The starting design was a 119-residue nanobody that sat against helices and loops of its target, a PTS EIIB type-2 domain-containing protein from Bacillota, using all three complementarity-determining regions (CDRs) and part of its framework.

Target sequence: MKRVIVACGTGMATSSMIAEKVRKVLDDNEVEYTLSQAQLSELDMYKEADLFVTAMRVEEDYGVPMVVGTPFLVGIGEAEAAEKIIDILKN

Starting design: EVQLVESGGGLVKPGGSLRLSCAASGFTSLPDNNFWFRQAPGKEREFVSAIIDGVRTDYADSVKGRFTISRDNAKNSLYLQMNSLRAEDTAVYYCVTVDLRGGGFPVYWGQGTLVTVSS

The two are predicted to dock like this:
């Protein structure tokens, strides 16, 4: 069971859009997961997660692999972002 | 009809500055997720900067500390202040906005403005 956190600032629509795309990627690759949405300020509470997908680059190192979810918003580079997510969670 | 129109591009010497503008029309208010992308000759479009959720900014490593993204909600406009320009910043710069308020989540692109950094 992989624990995935999708994090954004205050935009519920933004994090929900990214989360929807991430769920599809994980479902299509048959990953067993939980997915929670959080604010960027809350990431320190989730250091035992397997992956953070963030709406912007985060400089802080939480000891958790991070993927920037911007490709899912703009529709450019989605396949590369998806590949990174799966590489992290299956390896 | 939605339109994004970039302006402010031109020829500048290395170390110089330019300010790009993007005027948005056809929106009651500018959507909250806005971007600048650029495309150099022979290269793929690349991310330059973003405003996420109307307030949070992000930058590509290659421009961080030199470029500043901003928006003016009253004017429905997005800006990119570019300082300490280098030859490798030469590209067509595109304004992009993603509207999550309606169905379909449309992505709008401007036609671009050319920035040339050269002696």
């Amino acid at each position: 069971m992989k624990r995935v956190i999708v994090a954004c600032g205050t935009g519920m629509a933004t994090s929900s859009m990214i989360a929807e795309k991430v769920r599809k990627v994980l479902d299509d690759n048959e990953v067993e997961y939980t997915l929670s949405q959080a604010q960027l300020s809350e990431l320190d509470m989730y250091k035992e997660a397997d992956l953070f997908v963030t709406a912007m680059r985060v400089e802080e190192d939480y000891g958790v692999p991070m993927v920037v979810g911007t490709p899912f918003l703009v529709g450019i580079g989605e396949a590369e972002a998806a590949e990174k997510i799966i590489d992290i969670l299956k390896n | 009809e939605v339109q994004l129109v970039e302006s402010g591009g031109g020829l500048v010497k290395p170390g110089g500055s330019l300010r790009l503008s993007c005027a948005a029309s056809g929106f009651t208010s500018l959507p909250d997720n806005n971007f600048w992308f650029r495309q150099a000759p022979g290269k793929e479009r690349e991310f330059v900067s973003a405003i996420i959720d109307g307030v949070r900014t992000d930058y590509a490593d290659s421009v961080k500390g030199r470029f500043t993204i901003s928006r003016d909600n009253a004017k429905n406009s997005l800006y990119l202040q570019m300082n300490s320009l280098r030859a490798e910043d030469t590209a067509v710069y595109y304004c992009v906005t993603v509207d999550l308020r309606g169905g379909g989540f449309p992505v709008y692109w401007g036609q671009g403005t050319l920035v040339t950094v050269s002696s």

All structures and binding outcomes described here were predicted by computation, and none was measured. Residues are numbered sequentially along each chain, without an antibody numbering scheme.

Binder Phe35, Phe37, Val98, Val107 and Trp109 covered a largely hydrophobic patch formed by target Thr70, Leu73, Val74 and Ile76. Binder Asn33 and Asp53 hydrogen-bonded to target Thr14, while CDR3 rested on target Met17. Binder Asp58 and Asp61 formed salt bridges with target Arg57, as did binder Lys64 with target Glu59.

The first design carried F35T in CDR1, where the phenylalanine had packed against target Thr70, Leu73 and Val74. Introduced into this binder, the substitution was a major setback for predicted binding. No reliable pose emerged, but a small, polar threonine presumably could not cover the patch as the ring had.

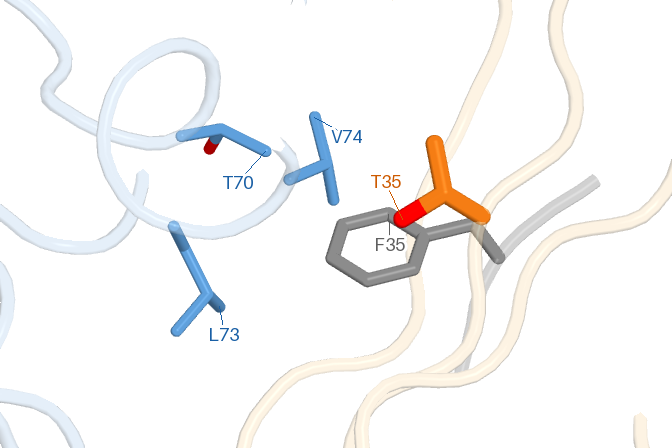
F35T beside target Thr70, Leu73 and Val74, with the old side chain in gray, the new one in orange and target residues in blue. These views use one predicted model apiece and draw its polar contacts as dashes; some don't hold up in repeat predictions, and the text doesn't count them.

D58G removed a CDR2 side chain that had touched target Met56 and held target Arg57 by a salt bridge and a hydrogen bond to its backbone. Predicted binding strength seemed lower than for the starting design. The binder could not be placed with confidence; lost polar contacts and the flexibility of glycine were both plausible causes.

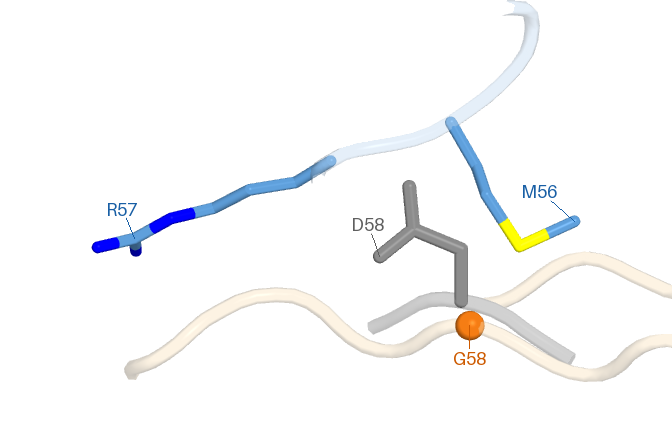
D58G with target Met56 and Arg57.

L100V shortened a CDR3 residue lying against target Ala13, Thr14 and Met17. In simulations of the complex, the variant was predicted to bind about as favorably as the starting design, which was retained. Val100 reached only Ala13, but new packing of binder Phe47 on target Thr70 and binder Val98 on target Met17 may have compensated.

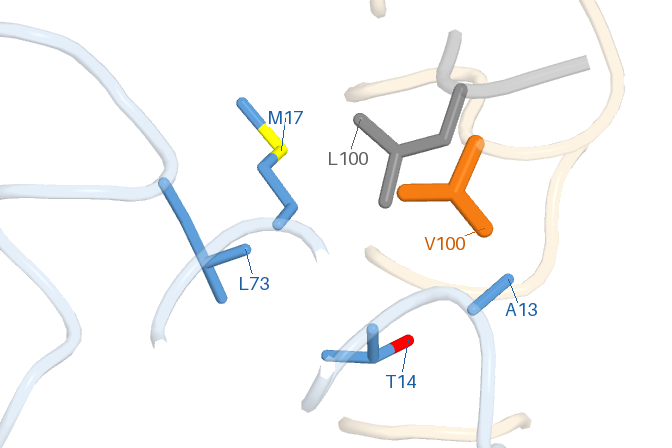
L100V with target Ala13, Thr14, Met17 and Leu73.

The binder was next changed by F105R, at a CDR3 position that had rested on target Met17. Predicted binding was enhanced, and the substitution was carried forward. Arg105 kept that contact, and binder Ile52 gained one with target Thr70. Arginine may have suited a partly exposed site, packing with its aliphatic stem while its charged tip stayed solvated.

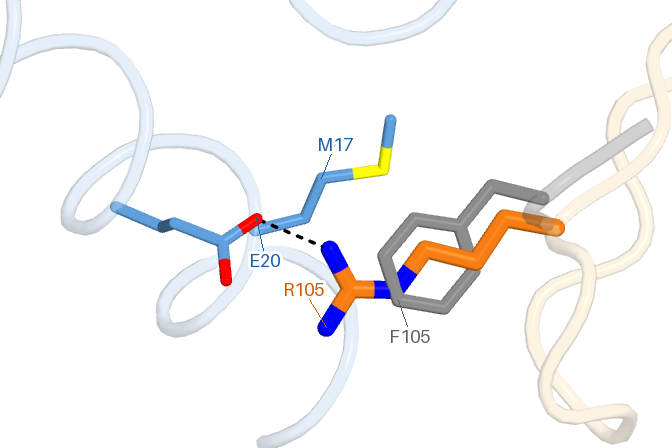
F105R with target Met17 and Glu20.

T57Y enlarged a CDR2 residue that had only grazed target Met56. The substitution was neutral for predicted binding and was not kept. Binder Tyr57 was equally peripheral, which probably explained the outcome despite some shifts in contacts elsewhere.

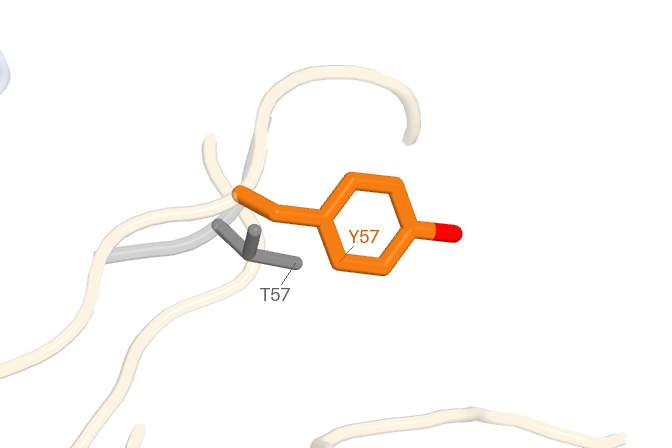
T57Y, with no target residue close enough to be drawn.

D58V replaced the aspartate that, in the best design so far, lay against target Arg57 and hydrogen-bonded to its backbone. Computed binding strength seemed lower than for that design. Val58 merely brushed target Met56, and its inability to accept the hydrogen bond offered an explanation that also fitted glycine.

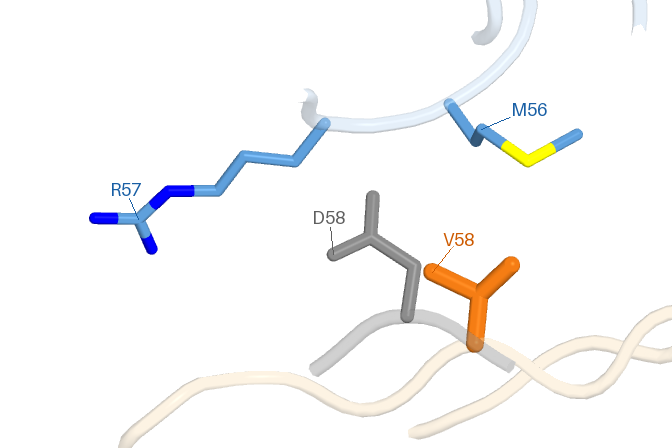
D58V with target Met56 and Arg57.

P106Y altered a CDR3 proline that had no persistent contact with the target. In simulations, the variant was predicted to bind more favorably than the best design so far, making F105R+P106Y the new reference. Tyr106 made no lasting contact either, so the contacts did not explain the gain; an effect on loop conformation was possible.

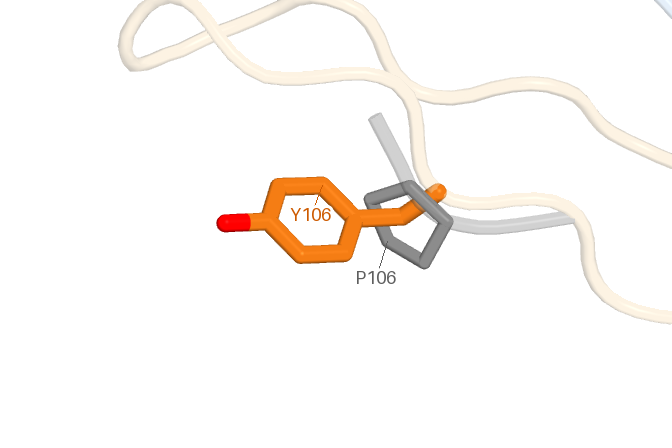
P106Y, with no target residue near enough to be shown.

The binder was then changed by D53V in CDR2, where the aspartate had hydrogen-bonded to target Thr14 and the backbone of target Gly11. Severe impairment of predicted binding followed. Val53 lost both bonds and made one through its own backbone to target Thr10, apparently a poor substitute for a carboxylate beside this glycine-rich loop.

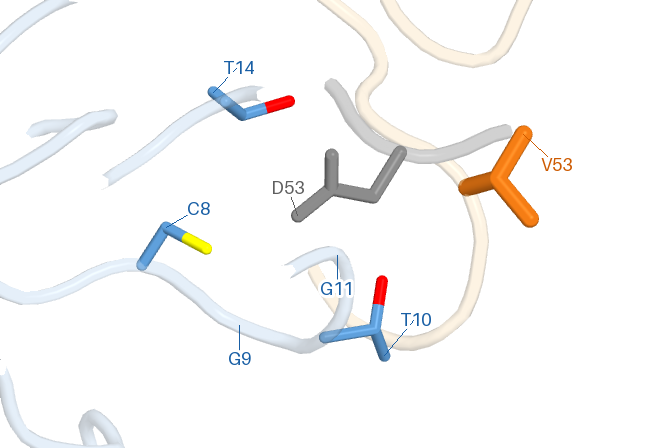
D53V with target Cys8, Gly9, Thr10, Gly11 and Thr14.

V107E put a charge at a CDR3 position that had packed against target Val74. Introduced into the best design so far, it was a large setback for modelled binding. Glu107 scarcely reached Val74, and the likely cost was that of desolvating a carboxylate beside a hydrophobic surface.

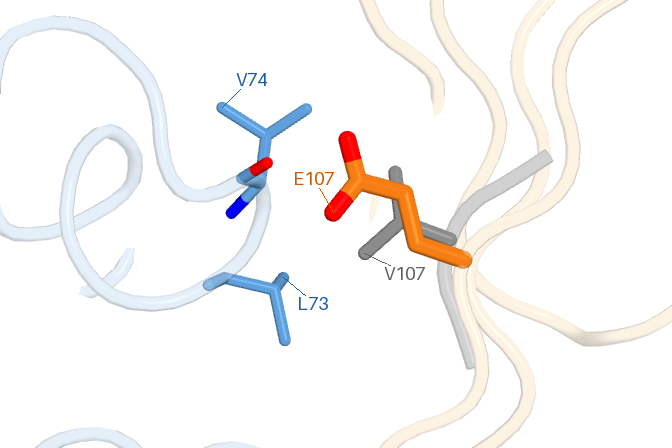
V107E with target Leu73 and Val74.

D53Y exchanged the aspartate bonded to target Gly11 and Thr14 for an aromatic residue. Predicted binding strength seemed far lower than for the best design so far. Tyr53 packed against target Cys8, Gly9, Gly11, Thr14 and Met56 and hydrogen-bonded to the Gly9 backbone, while binder Arg56 lost target Gly9 and Leu40. Broader contact apparently could not replace the aspartate's particular hydrogen bonds.

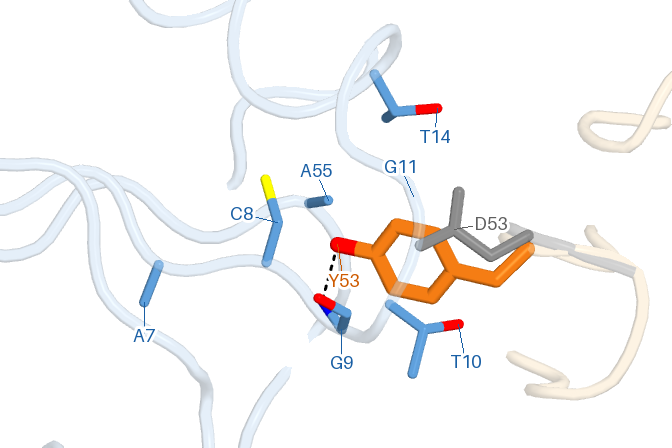
D53Y with target residues including Cys8, Gly9, Gly11 and Thr14.

R105M replaced an arginine that by then packed against target Met17 and Leu73 and hydrogen-bonded to the Leu73 backbone, close to the like charge of target Lys21. In the modelled complex, the variant was predicted to bind less favorably than the best design so far. Met105 packed against all three residues but lacked the hydrogen bond, suggesting that a donor, which phenylalanine also lacked, mattered more than relief of charge repulsion.

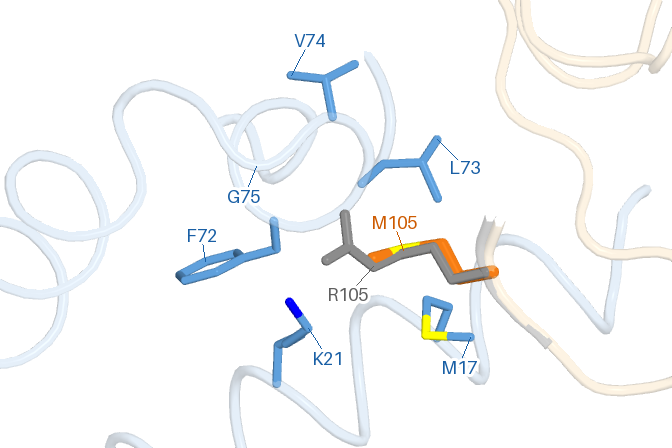
R105M with target residues including Met17, Lys21, Phe72 and Leu73.

R56K changed a CDR2 arginine that lay against target Gly9, Leu40 and Met56. No net effect on predicted binding followed, and arginine was retained. Binder Lys56 kept the Gly9 and Met56 contacts, suggesting that reaching Leu40 was dispensable.

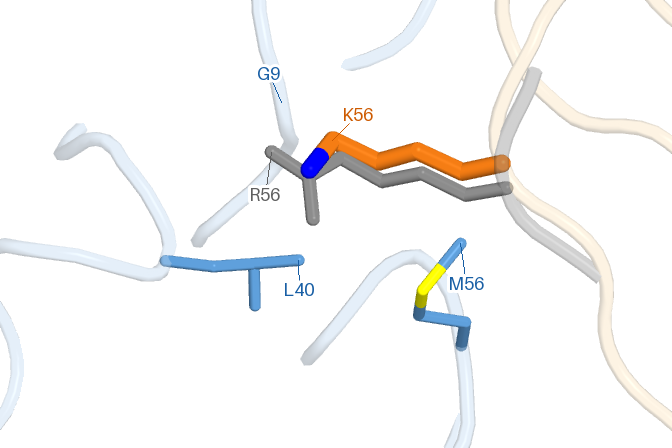
R56K with target Gly9, Leu40 and Met56.

R56Y placed a ring at the same site, where arginine had touched target Gly9, Leu40 and Met56. This substitution was an improvement for predicted binding and was carried forward with F105R+P106Y. Binder Tyr56 touched the same residues as lysine had, but binder Asp58 regained its salt bridge to target Arg57, and binder Tyr59 its backbone hydrogen bond to that residue. The rigid ring may have seated CDR2 better than either flexible, charged side chain.

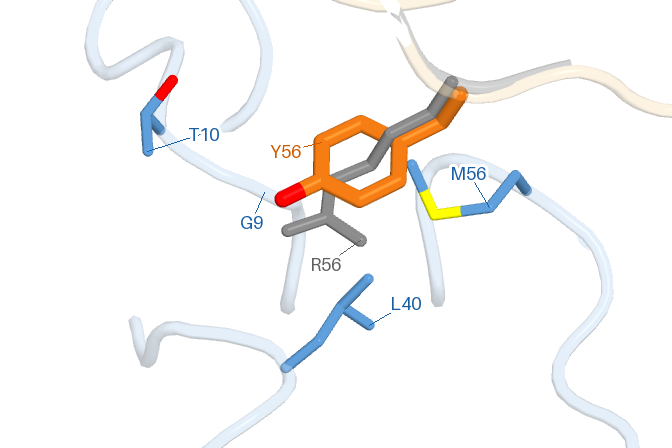
R56Y with target Gly9, Thr10, Leu40 and Met56.

F35V put a smaller hydrophobic residue in place of the ring covering target Thr70 and Val74. Computed binding strength seemed lower than for the best design so far. Val35 reached only Val74, and binder Ile52 also lost target Thr70. Together with the threonine result, this suggested that the position needed bulk as well as hydrophobicity.

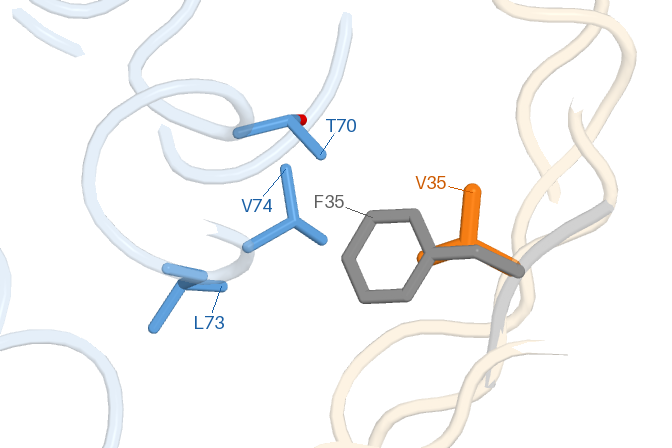
F35V with target Thr70, Leu73 and Val74.

I52P altered a CDR2 isoleucine that spanned target Met56 and Thr70. In simulations, the variant was predicted to bind less favorably than the best design so far. Pro52 retained only Met56, and the salt bridge from binder Asp58 to target Arg57 disappeared. Proline's shorter reach and constrained backbone could both have contributed.

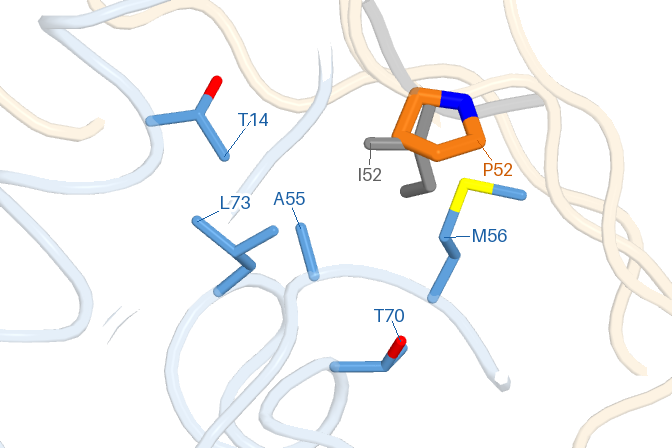
I52P with target Thr14, Ala55, Met56, Thr70 and Leu73.

D53K reversed the charge of the binder residue hydrogen-bonded to target Gly11 and Thr14. What followed was a severe impairment of predicted binding. Lys53 touched only target Cys8. Like valine and tyrosine, it lost both original bonds, supporting the inference that this site favored a compact hydrogen-bond acceptor.

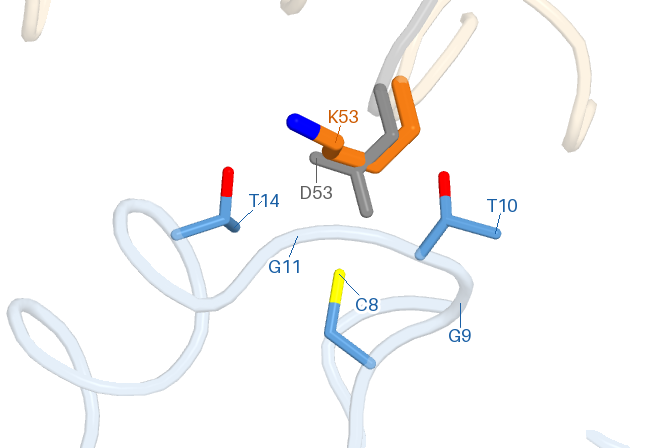
D53K with target Cys8, Gly9, Thr10, Gly11 and Thr14.

V98L lengthened a CDR3 side chain nestled against target Leu73 and Val74. Introduced into the best design so far, it was a setback for modelled binding. Leu98 kept only Leu73 and, among other shifts, binder Phe37 lost target Ile76 and binder Asp58 its salt bridge. The extra bulk may have disturbed an already close fit.

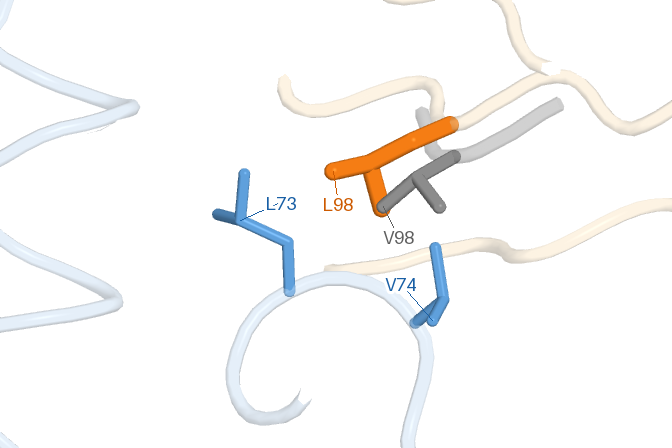
V98L with target Leu73 and Val74.

V107T introduced a hydroxyl where valine by then only lightly touched target Leu73 and Val74. Predicted binding strength seemed lower than for the best design so far. Thr107 made similarly slight contact, but binder Arg105 lost its hydrogen bond to the Leu73 backbone and binder Asp58 its salt bridge. As with glutamate, though less severely, polarity appeared unfavorable beside this patch.

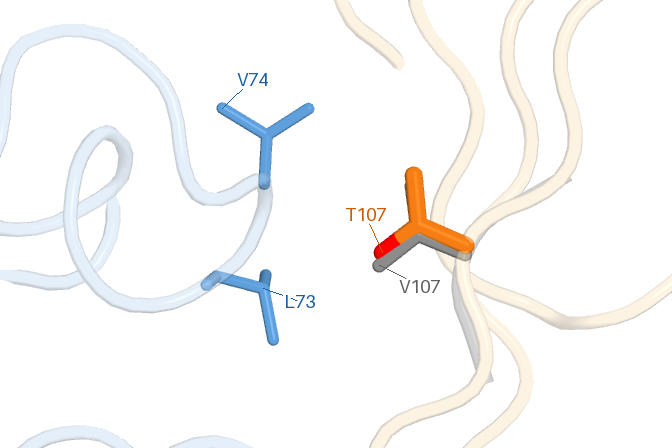
V107T with target Leu73 and Val74.

The best design overall carried R56Y+F105R+P106Y. It was predicted to bind far better than the starting design, with moderate confidence in the modelled interface.

Final design: EVQLVESGGGLVKPGGSLRLSCAASGFTSLPDNNFWFRQAPGKEREFVSAIIDGVYTDYADSVKGRFTISRDNAKNSLYLQMNSLRAEDTAVYYCVTVDLRGGGRYVYWGQGTLVTVSS

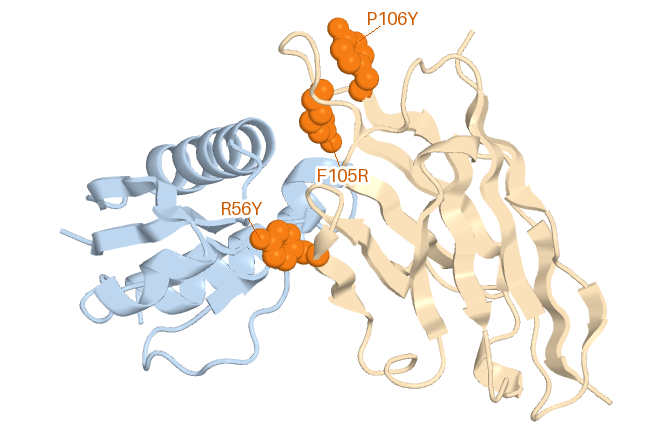
The final complex, with the target in pale blue, the binder in pale orange and side chains that differ from the start as orange spheres.

Taken together, the predictions favored a binder that covered the hydrophobic patch around target Leu73 and Val74 while holding precise polar contacts elsewhere. Over the patch, they favored a large ring at binder position 35, isoleucine at 52 and compact, nonpolar valines at 98 and 107, alongside framework Phe37 and Trp109, which were not varied. The most sensitive polar position appeared to be binder Asp53, facing target Gly11 and Thr14, followed by binder Asp58 at target Arg57. Tyrosine was preferred at binder position 56, against target Gly9 and Met56, and arginine at 105, where it could both pack and donate hydrogen bonds to the backbone of target Phe72 and Leu73. Tyrosine at binder position 106 helped without steady contact, and positions 57 and 100 tolerated the single substitutions tried. The predictions disfavored replacing either aspartate, even for more packing, as well as a smaller residue at 35, proline at 52, added bulk at 98, and polarity or charge at 107.